Side-chain replacements in a minibinder for a bacterial COQ10 START domain protein

The target, a bacterial coenzyme Q-binding protein COQ10 START domain-containing protein: MVKTAMYSTFAIFCLSSTLCFAAVSDFGSNGLKDLDGQQIQRLVNGEIVFSFTKLTKQEHSGLIEAAVIFNQPPEQTWNLLHRAEDQVKYLKEIKEAKVISRNFLRDTIEFKAKFAFMTFICRVNLTFDKEGLNFCWRLDTKHDGDCLELSGFWRFYPYGQGKTLARYGFAVSLKYIPIFVEDMFKKSMIARSLASVKKYVDSAGKETLSDWVATD

The starting binder, 69 residues long: MDFSDPDYIAALAAVIDRAVSDPDDLRDAIAEMLENGFTPEEIHEVLKKSPRYKDFSLEDILAIIAARR

Co-folded model of the target and the binder:
Amino acid sequence: MVKTAMYSTFAIFCLSSTLCFAAVSDFGSNGLKDLDGQQIQRLVNGEIVFSFTKLTKQEHSGLIEAAVIFNQPPEQTWNLLHRAEDQVKYLKEIKEAKVISRNFLRDTIEFKAKFAFMTFICRVNLTFDKEGLNFCWRLDTKHDGDCLELSGFWRFYPYGQGKTLARYGFAVSLKYIPIFVEDMFKKSMIARSLASVKKYVDSAGKETLSDWVATD
Amino acid sequence: MDFSDPDYIAALAAVIDRAVSDPDDLRDAIAEMLENGFTPEEIHEVLKKSPRYKDFSLEDILAIIAARR
Repeated sequence: MVKTAMYSTFAIFCLSSTLCFAAVSDFGSNGLKDLDGQQIQRLVNGEIVFSFTKLTKQEHSGLIEAAVIFNQPPEQTWNLLHRAEDQVKYLKEIKEAKVISRNFLRDTIEFKAKFAFMTFICRVNLTFDKEGLNFCWRLDTKHDGDCLELSGFWRFYPYGQGKTLARYGFAVSLKYIPIFVEDMFKKSMIARSLASVKKYVDSAGKETLSDWVATD
Repeated sequence: MDFSDPDYIAALAAVIDRAVSDPDDLRDAIAEMLENGFTPEEIHEVLKKSPRYKDFSLEDILAIIAARR
């Protein structure tokens, strides 16, 4: 029994290793997979280009995807964005971000944020692939928070000289708000958030919320 | 938002009534609705269904909008 239990424990450990995060979607060698020529021209012109997965009544969330070009190289973009607690500096929706735990494989971050008029508290687990210039987050389901869904990803690709083509995905759903109310405000929230991310990254982190309050 | 659907208006009003308990937070809620394409008239229709904010007039909403400039 003990030796059989030891083999079972080893098998569980191997399964836990294979149950890391799912790989972030691959957008081709240059990051432009599934973008047409008009979308690429809009990116080059400094626009954030969205694609929206249709939500159904049977799903609390659909993944909203976006593409953006940052005026910083990929390593600097990574350094500016991969620490999720820094979001309080540039996202007005994030009121607090507390590091619950951090190790070389995973960060656990607790957010206090505002969406669709509601303040909510949720935890995410972030996993990182620095060599592949991508990271993702998923809701920490072991913590009883206010979210049904809170997941997403960033993937970065070199673009021209000193720039980054970034691909982004985000899904959010709250326990206490009708889904059609969430859908009313979700696209605008994500668009506003990504515009703030672009300003933060393009400024090399030198501009933050205090620099933008008068314009909003 | 389907402004002709009274159930949608009532549901949004219920969220605002529950979530926006501080009148100072009402300015932020109005700003959020404007950013999402609501007109001042549509915001007024929503607030009219909120027990907390039913007495806000269109004039009050327009004054809040003007103060943001």

The target site is largely hydrophobic. Phe180, Val181, Met184 and Phe185 lie on a helical surface, with Phe117, Met118, Tyr176 and Ile177 on nearby loops and strands, and Lys114 and Arg192 supply positive charge. The binder meets this surface mainly through its first two helices. All structures and outcomes here are predictions from a structural model, unverified by experiment.

Each variant is built on the working design, the best binder so far, and compared with it. Replacements are always in the binder.

Variant 1. Methionine 1 to proline, glutamate 32 to glutamine and arginine 68 to tyrosine, set against the working design: the predicted advantage goes to the working design. Binder Met1 originally rests on target Met184, while Glu32 lies against target Phe117 and Phe185 and forms a salt bridge with Arg192. Binder Arg68 has no stable partner. The variant cannot be placed reliably on the target. Losing the charge at 32 may contribute, but the replacements cannot be judged separately.

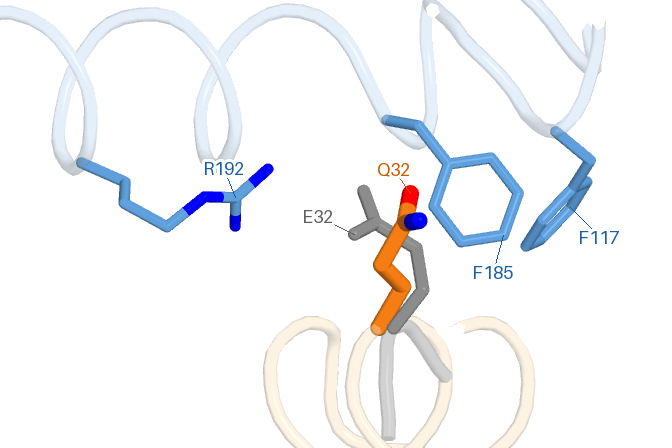
Glutamate 32 to glutamine near target Phe117, Phe185 and Arg192, with the old side chain gray, the new one orange and target residues blue. Each close-up shows one of several predicted models, with close polar atoms joined by dashes; the discussion ignores those that don't recur across predictions.

Variant 2. Put simply, glutamate 32 to tyrosine is predicted to make the binder hold the target far less tightly. Again no dependable binding arrangement emerges. Tyrosine might seem a good partner for the target's phenylalanines, but it is bulkier and cannot form the salt bridge with target Arg192. This single replacement suggests that glutamate's charge, shape or both matter here.

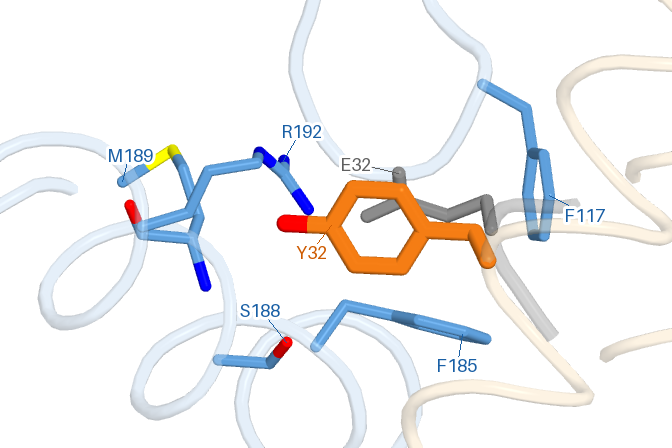
Glutamate 32 to tyrosine, laid onto the earlier design's pose, near target Phe117, Phe185 and Arg192.

Variant 3. With glutamate 32 to histidine, glutamate 35 to lysine and phenylalanine 38 to lysine in place, the binder is expected to bind far more loosely. Both glutamates previously paired with target Arg192, and Phe38 lay against target Phe185. The variant's position is uncertain. Removing both acids while adding positive charge beside a greasy patch plausibly explains the result.

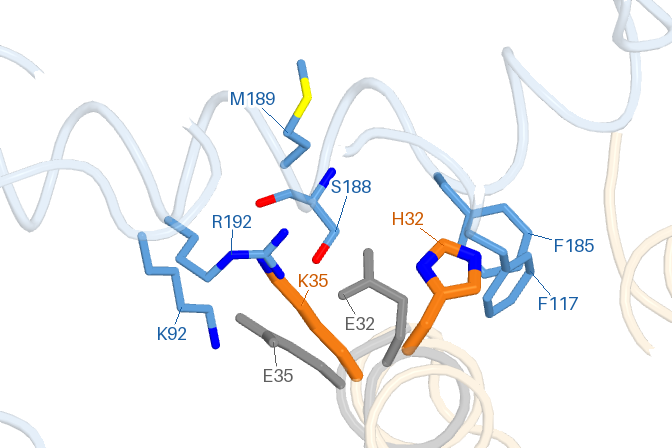
Glutamate 32 to histidine and glutamate 35 to lysine, laid onto the earlier design's pose, near target Lys92, Phe185 and Arg192.

Variant 4. The complex between the target and the asparagine 36 to phenylalanine variant is modelled as less tight than the working design's. Binder Asn36 sits against target Phe185, so an aromatic partner looks reasonable, yet the model settles on no clear placement. The ring may be too large for this spot on the second helix.

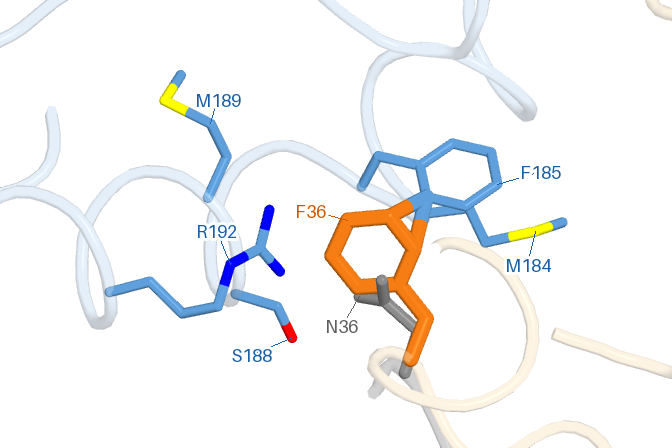
Asparagine 36 to phenylalanine near target Met184, Phe185 and Ser188.

Variant 5. Leucine 12 to threonine likely disfavors complex formation. On the first helix, Leu12 reaches target Phe117 and Phe185, whereas the shorter, more polar threonine reaches only Phe117. Binder Phe3 and Tyr8 pick up target Met184 and binder Val15 picks up target Phe117, but the salt bridge from binder Glu32 to target Arg192 disappears. In this setting, the losses apparently outweigh the gains.

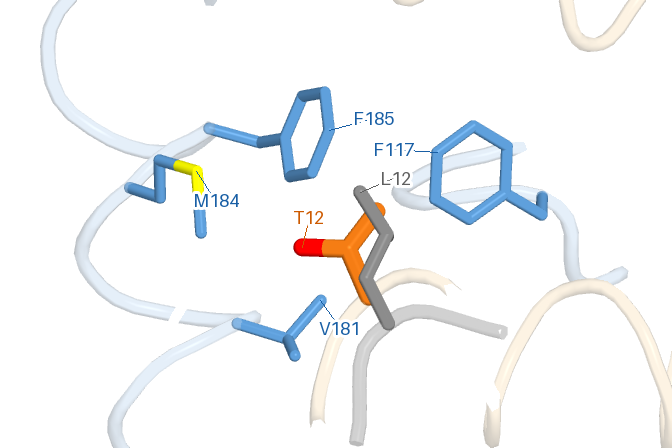
Leucine 12 to threonine near target Phe117, Val181 and Phe185.

Variant 6. Glutamate 35 to arginine, phenylalanine 38 to tryptophan and arginine 68 to tyrosine, versus the working design: a large predicted advantage to the working design. The replacements remove an acidic partner of target Arg192 and enlarge the ring that lay on target Phe185. Charge repulsion and crowding are both possible, but without a trustworthy model of the complex, neither can be singled out.

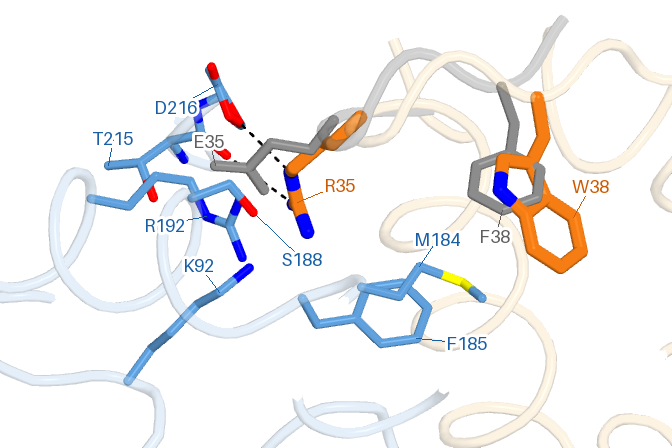
Glutamate 35 to arginine and phenylalanine 38 to tryptophan near target Met184, Phe185 and Arg192.

Variant 7. In short, tyrosine 8 to glutamine should make the binder grip the target more tightly, by the model's prediction. Both side chains lean on target Phe180 from the first helix. Binder Leu12 shifts from target Phe117 to Val181, binder Val15 leaves Val181, and binder Glu35 stops packing against target Arg192 but keeps its salt bridge. The contacts do not clearly explain the gain, though a slimmer side chain may let the helix settle differently. This variant becomes the working design.

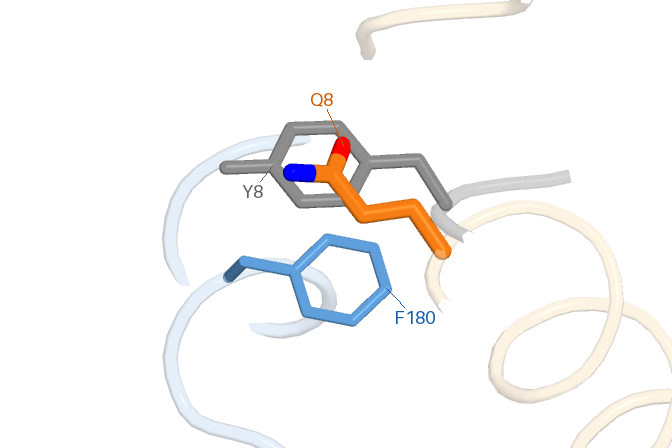
Tyrosine 8 to glutamine beside target Phe180.

Variant 8. Once alanine 19 to histidine, glutamate 35 to alanine and arginine 69 to asparagine are introduced, the binder is predicted to bind about as before. His19 keeps target Met118 and trades Phe117 for Ile177. Ala35 gives up the salt bridge to target Arg192, and position 69 still only grazes target Asp216. Binder Asp25 gains a salt bridge to target Lys114, and nearby packing rearranges. Gains and losses may cancel, and the working design stays.

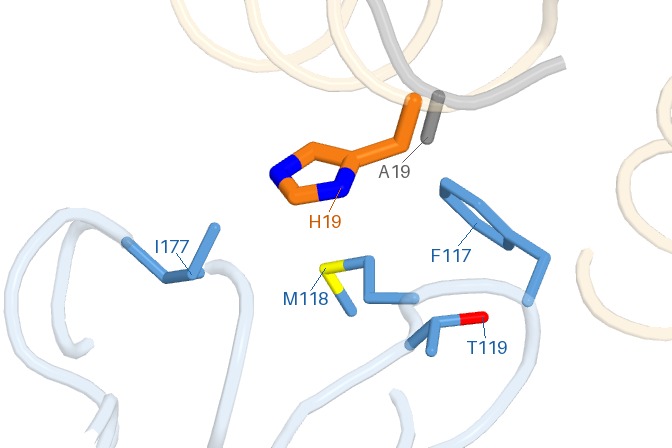
Alanine 19 to histidine near target Phe117, Met118 and Ile177.

Variant 9. The complex formed by the alanine 19 to phenylalanine variant is computed to be tighter than the working design's. Like histidine, this ring on the first helix reaches target Met118 and Ile177, and its nonpolar surface probably suits them well. Binder Val15 and Val20 gain target Val181 and Phe117, respectively. Binder Arg18 swaps its hydrogen bond to the backbone of target Tyr176 for packing, and binder Phe38 leaves target Phe185. Phe19 is carried forward.

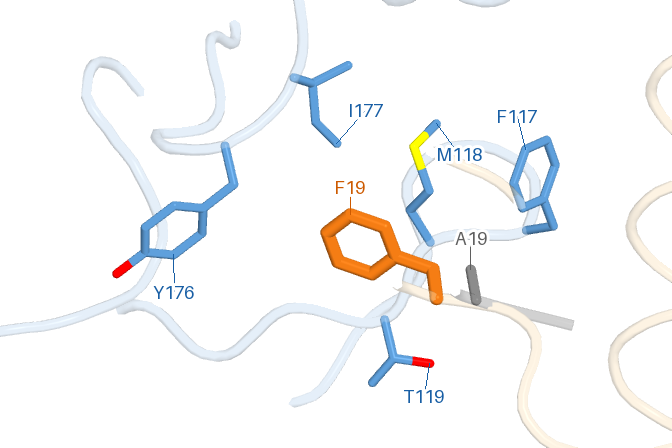
Alanine 19 to phenylalanine near target Phe117, Met118, Tyr176 and Ile177.

Variant 10. Methionine 1 to phenylalanine is predicted to disfavor complex formation. At the binder's N-terminus, methionine touches target Met184, and phenylalanine keeps that contact while adding Phe180. The contacts do not account for the decline, a reminder that touching more of the target need not help.

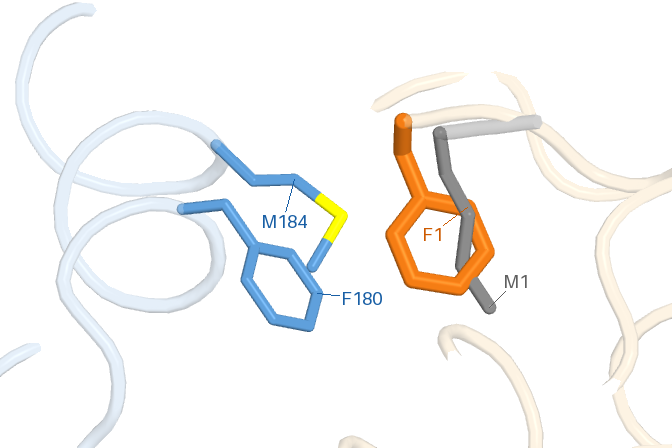
Methionine 1 to phenylalanine near target Phe180 and Met184.

Variant 11. Aspartate 22 to serine versus the working design: a tie in predicted binding. Neither side chain engages the target steadily from this loop, so the lost charge probably matters little. Asp22 stays.

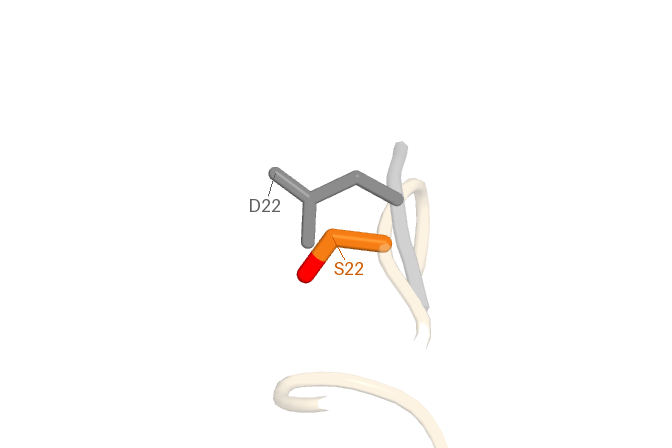
Aspartate 22 to serine, with no target residue close enough to be drawn.

Variant 12. Simply put, isoleucine 61 to valine is expected to leave the binder sticking much as before. This conservative trim is on the fourth helix, with no lasting target contact before or after. Ile61 stays.

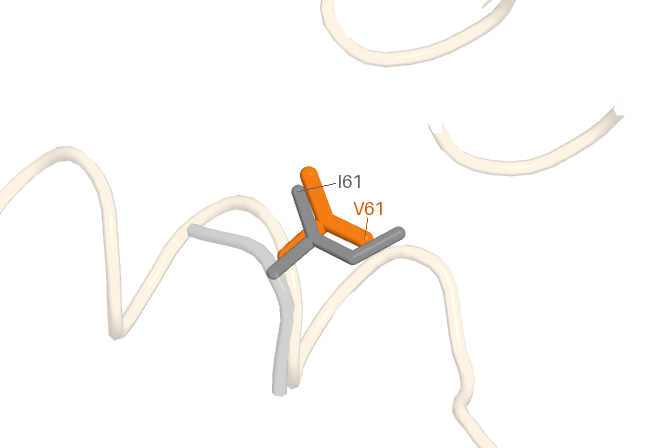
Isoleucine 61 to valine, with no target residue close enough to be drawn.

Variant 13. With leucine 12 to threonine, methionine 33 to phenylalanine and glutamate 35 to arginine together, the binder is predicted to bind more tightly. Leu12 lay on target Val181 and Phe185, whereas Thr12 only brushes the site. Phe33 keeps methionine's contact with target Phe185 and adds Phe117, which binder Phe19 now also reaches. Arg35 packs against target Arg192, replacing a salt bridge with like charge near both Arg192 and Lys92, and binder Asn36 loses a hydrogen bond to target Ser188.

Aromatic packing may outweigh these costs, though no variant isolates Phe33. Thr12 and Arg35 each appeared in a variant predicted to be weaker, so context seems important. All three enter the working design.

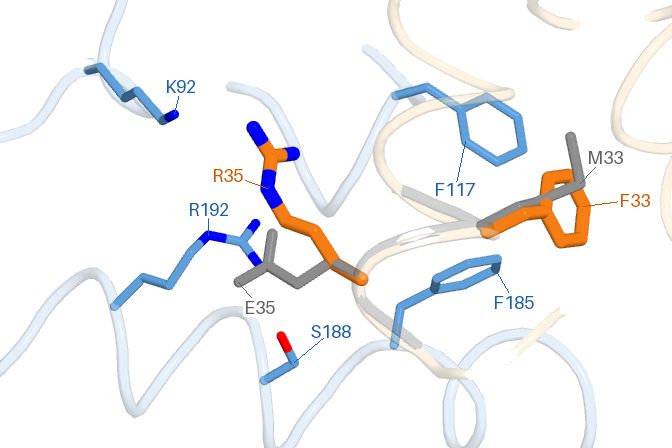
Glutamate 35 to arginine and methionine 33 to phenylalanine near target Lys92, Phe117, Phe185 and Arg192.

Variant 14. When methionine 1 to phenylalanine is made in this new background, the modelled complex is far less tight than the working design's. The ring again adds target Phe180 to the existing Met184 contact. The cause remains unclear, although flexible methionine may fit here more easily than a rigid ring.

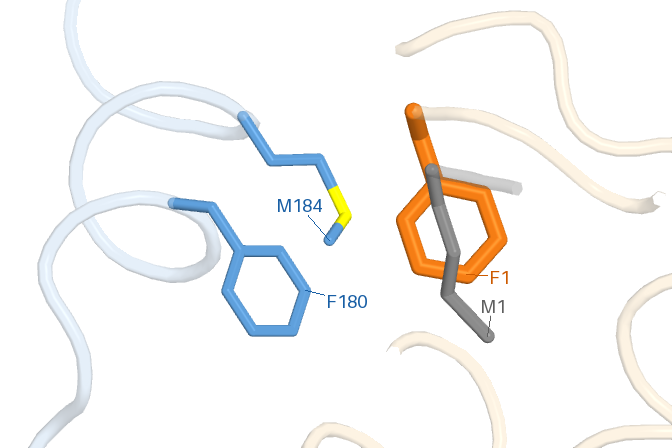
Methionine 1 to phenylalanine beside target Phe180 and Met184.

Variant 15. Glutamine 8 to leucine, arginine 18 to tyrosine and phenylalanine 19 to tyrosine together likely disfavor complex formation, and by a wide margin. Leu8 still meets target Phe180, but Tyr18 only skims target Tyr176, where arginine packed. Tyr19 keeps target Met118 and Ile177 while losing Phe117. Its hydroxyl may suit this nonpolar patch poorly, but any of the three could be responsible.

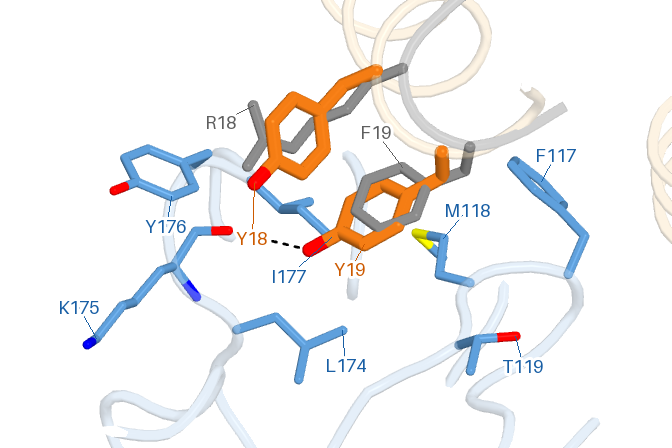
Phenylalanine 19 to tyrosine and arginine 18 to tyrosine near target Phe117, Met118, Tyr176 and Ile177.

Variant 16. Proline 23 to glutamate against the working design: predicted binding is about even. At the start of the second helix, neither residue holds a contact with the target, so the added charge seems to find no partner. Pro23 stays.

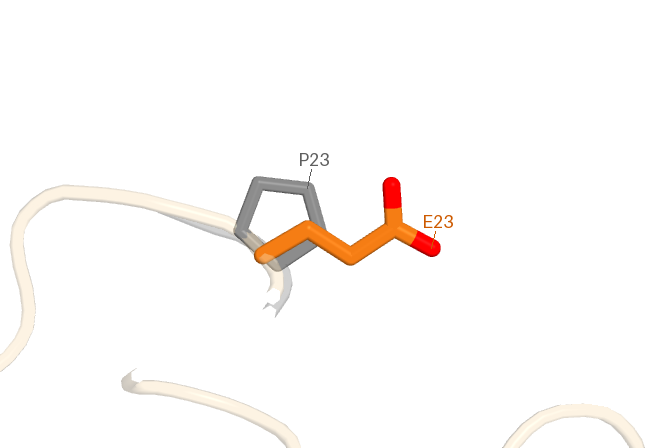
Proline 23 to glutamate, with no target residue close enough to be drawn.

Variant 17. Put plainly, alanine 10 to arginine, aspartate 28 to glutamate and asparagine 36 to valine are predicted to tighten the binder's hold. Position 10 remains out of steady contact. The longer Glu28 preserves aspartate's salt bridge to target Lys114 and adds packing against Lys114 and Phe117. Val36 keeps the contact with target Phe185, offering a compact nonpolar side chain where phenylalanine fared poorly. Binder Arg35 also no longer sits close to target Lys92. Any of these may help, and all three replacements are kept.

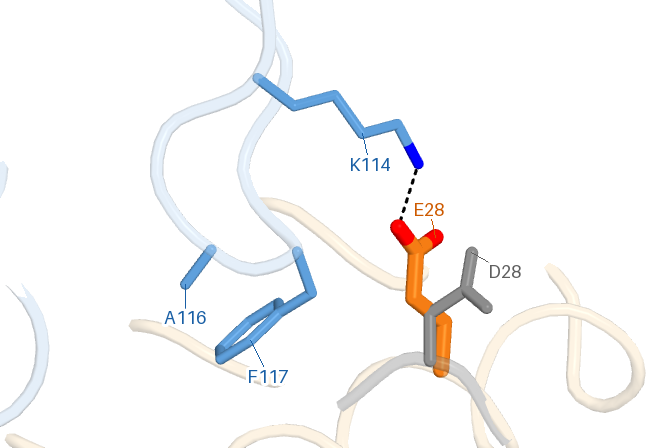
Aspartate 28 to glutamate near target Lys114, Ala116 and Phe117.

Variant 17 is the best design overall, with a confidently modelled interface and far stronger predicted binding than the start. It carries Gln8, Arg10, Thr12, Phe19, Glu28, Phe33, Arg35 and Val36.

Its sequence: MDFSDPDQIRATAAVIDRFVSDPDDLREAIAEFLRVGFTPEEIHEVLKKSPRYKDFSLEDILAIIAARR

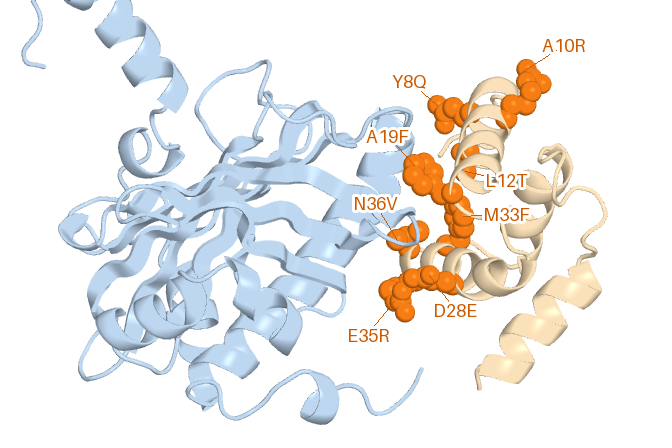
The whole final complex, with the target pale blue, the binder pale orange and side chains that differ from the start as orange spheres.

The predictions favor a binder that covers this target's hydrophobic surface with well-sized side chains. Target Phe117 is the hub, surrounded by binder Val15, Ile16, Phe19, Val20, Ala29 and Phe33. Phenylalanine at binder position 19, reaching target Met118 and Ile177, and glutamine rather than tyrosine at 8, beside target Phe180, each help on their own. Phe33 and the compact Val36 cover target Phe185, though their support comes only from combined replacements.

The predictions also favor acids facing the target's basic residues: Glu32 opposite Arg192 and, less firmly established, Glu28 opposite Lys114. Position 35 need not stay acidic in every background. They disfavor large rings at binder positions 1, 32 and 36, and threonine at 12 as a lone change to the starting design. Replacements tried away from the interface, at 22, 23 and 61, make little predicted difference.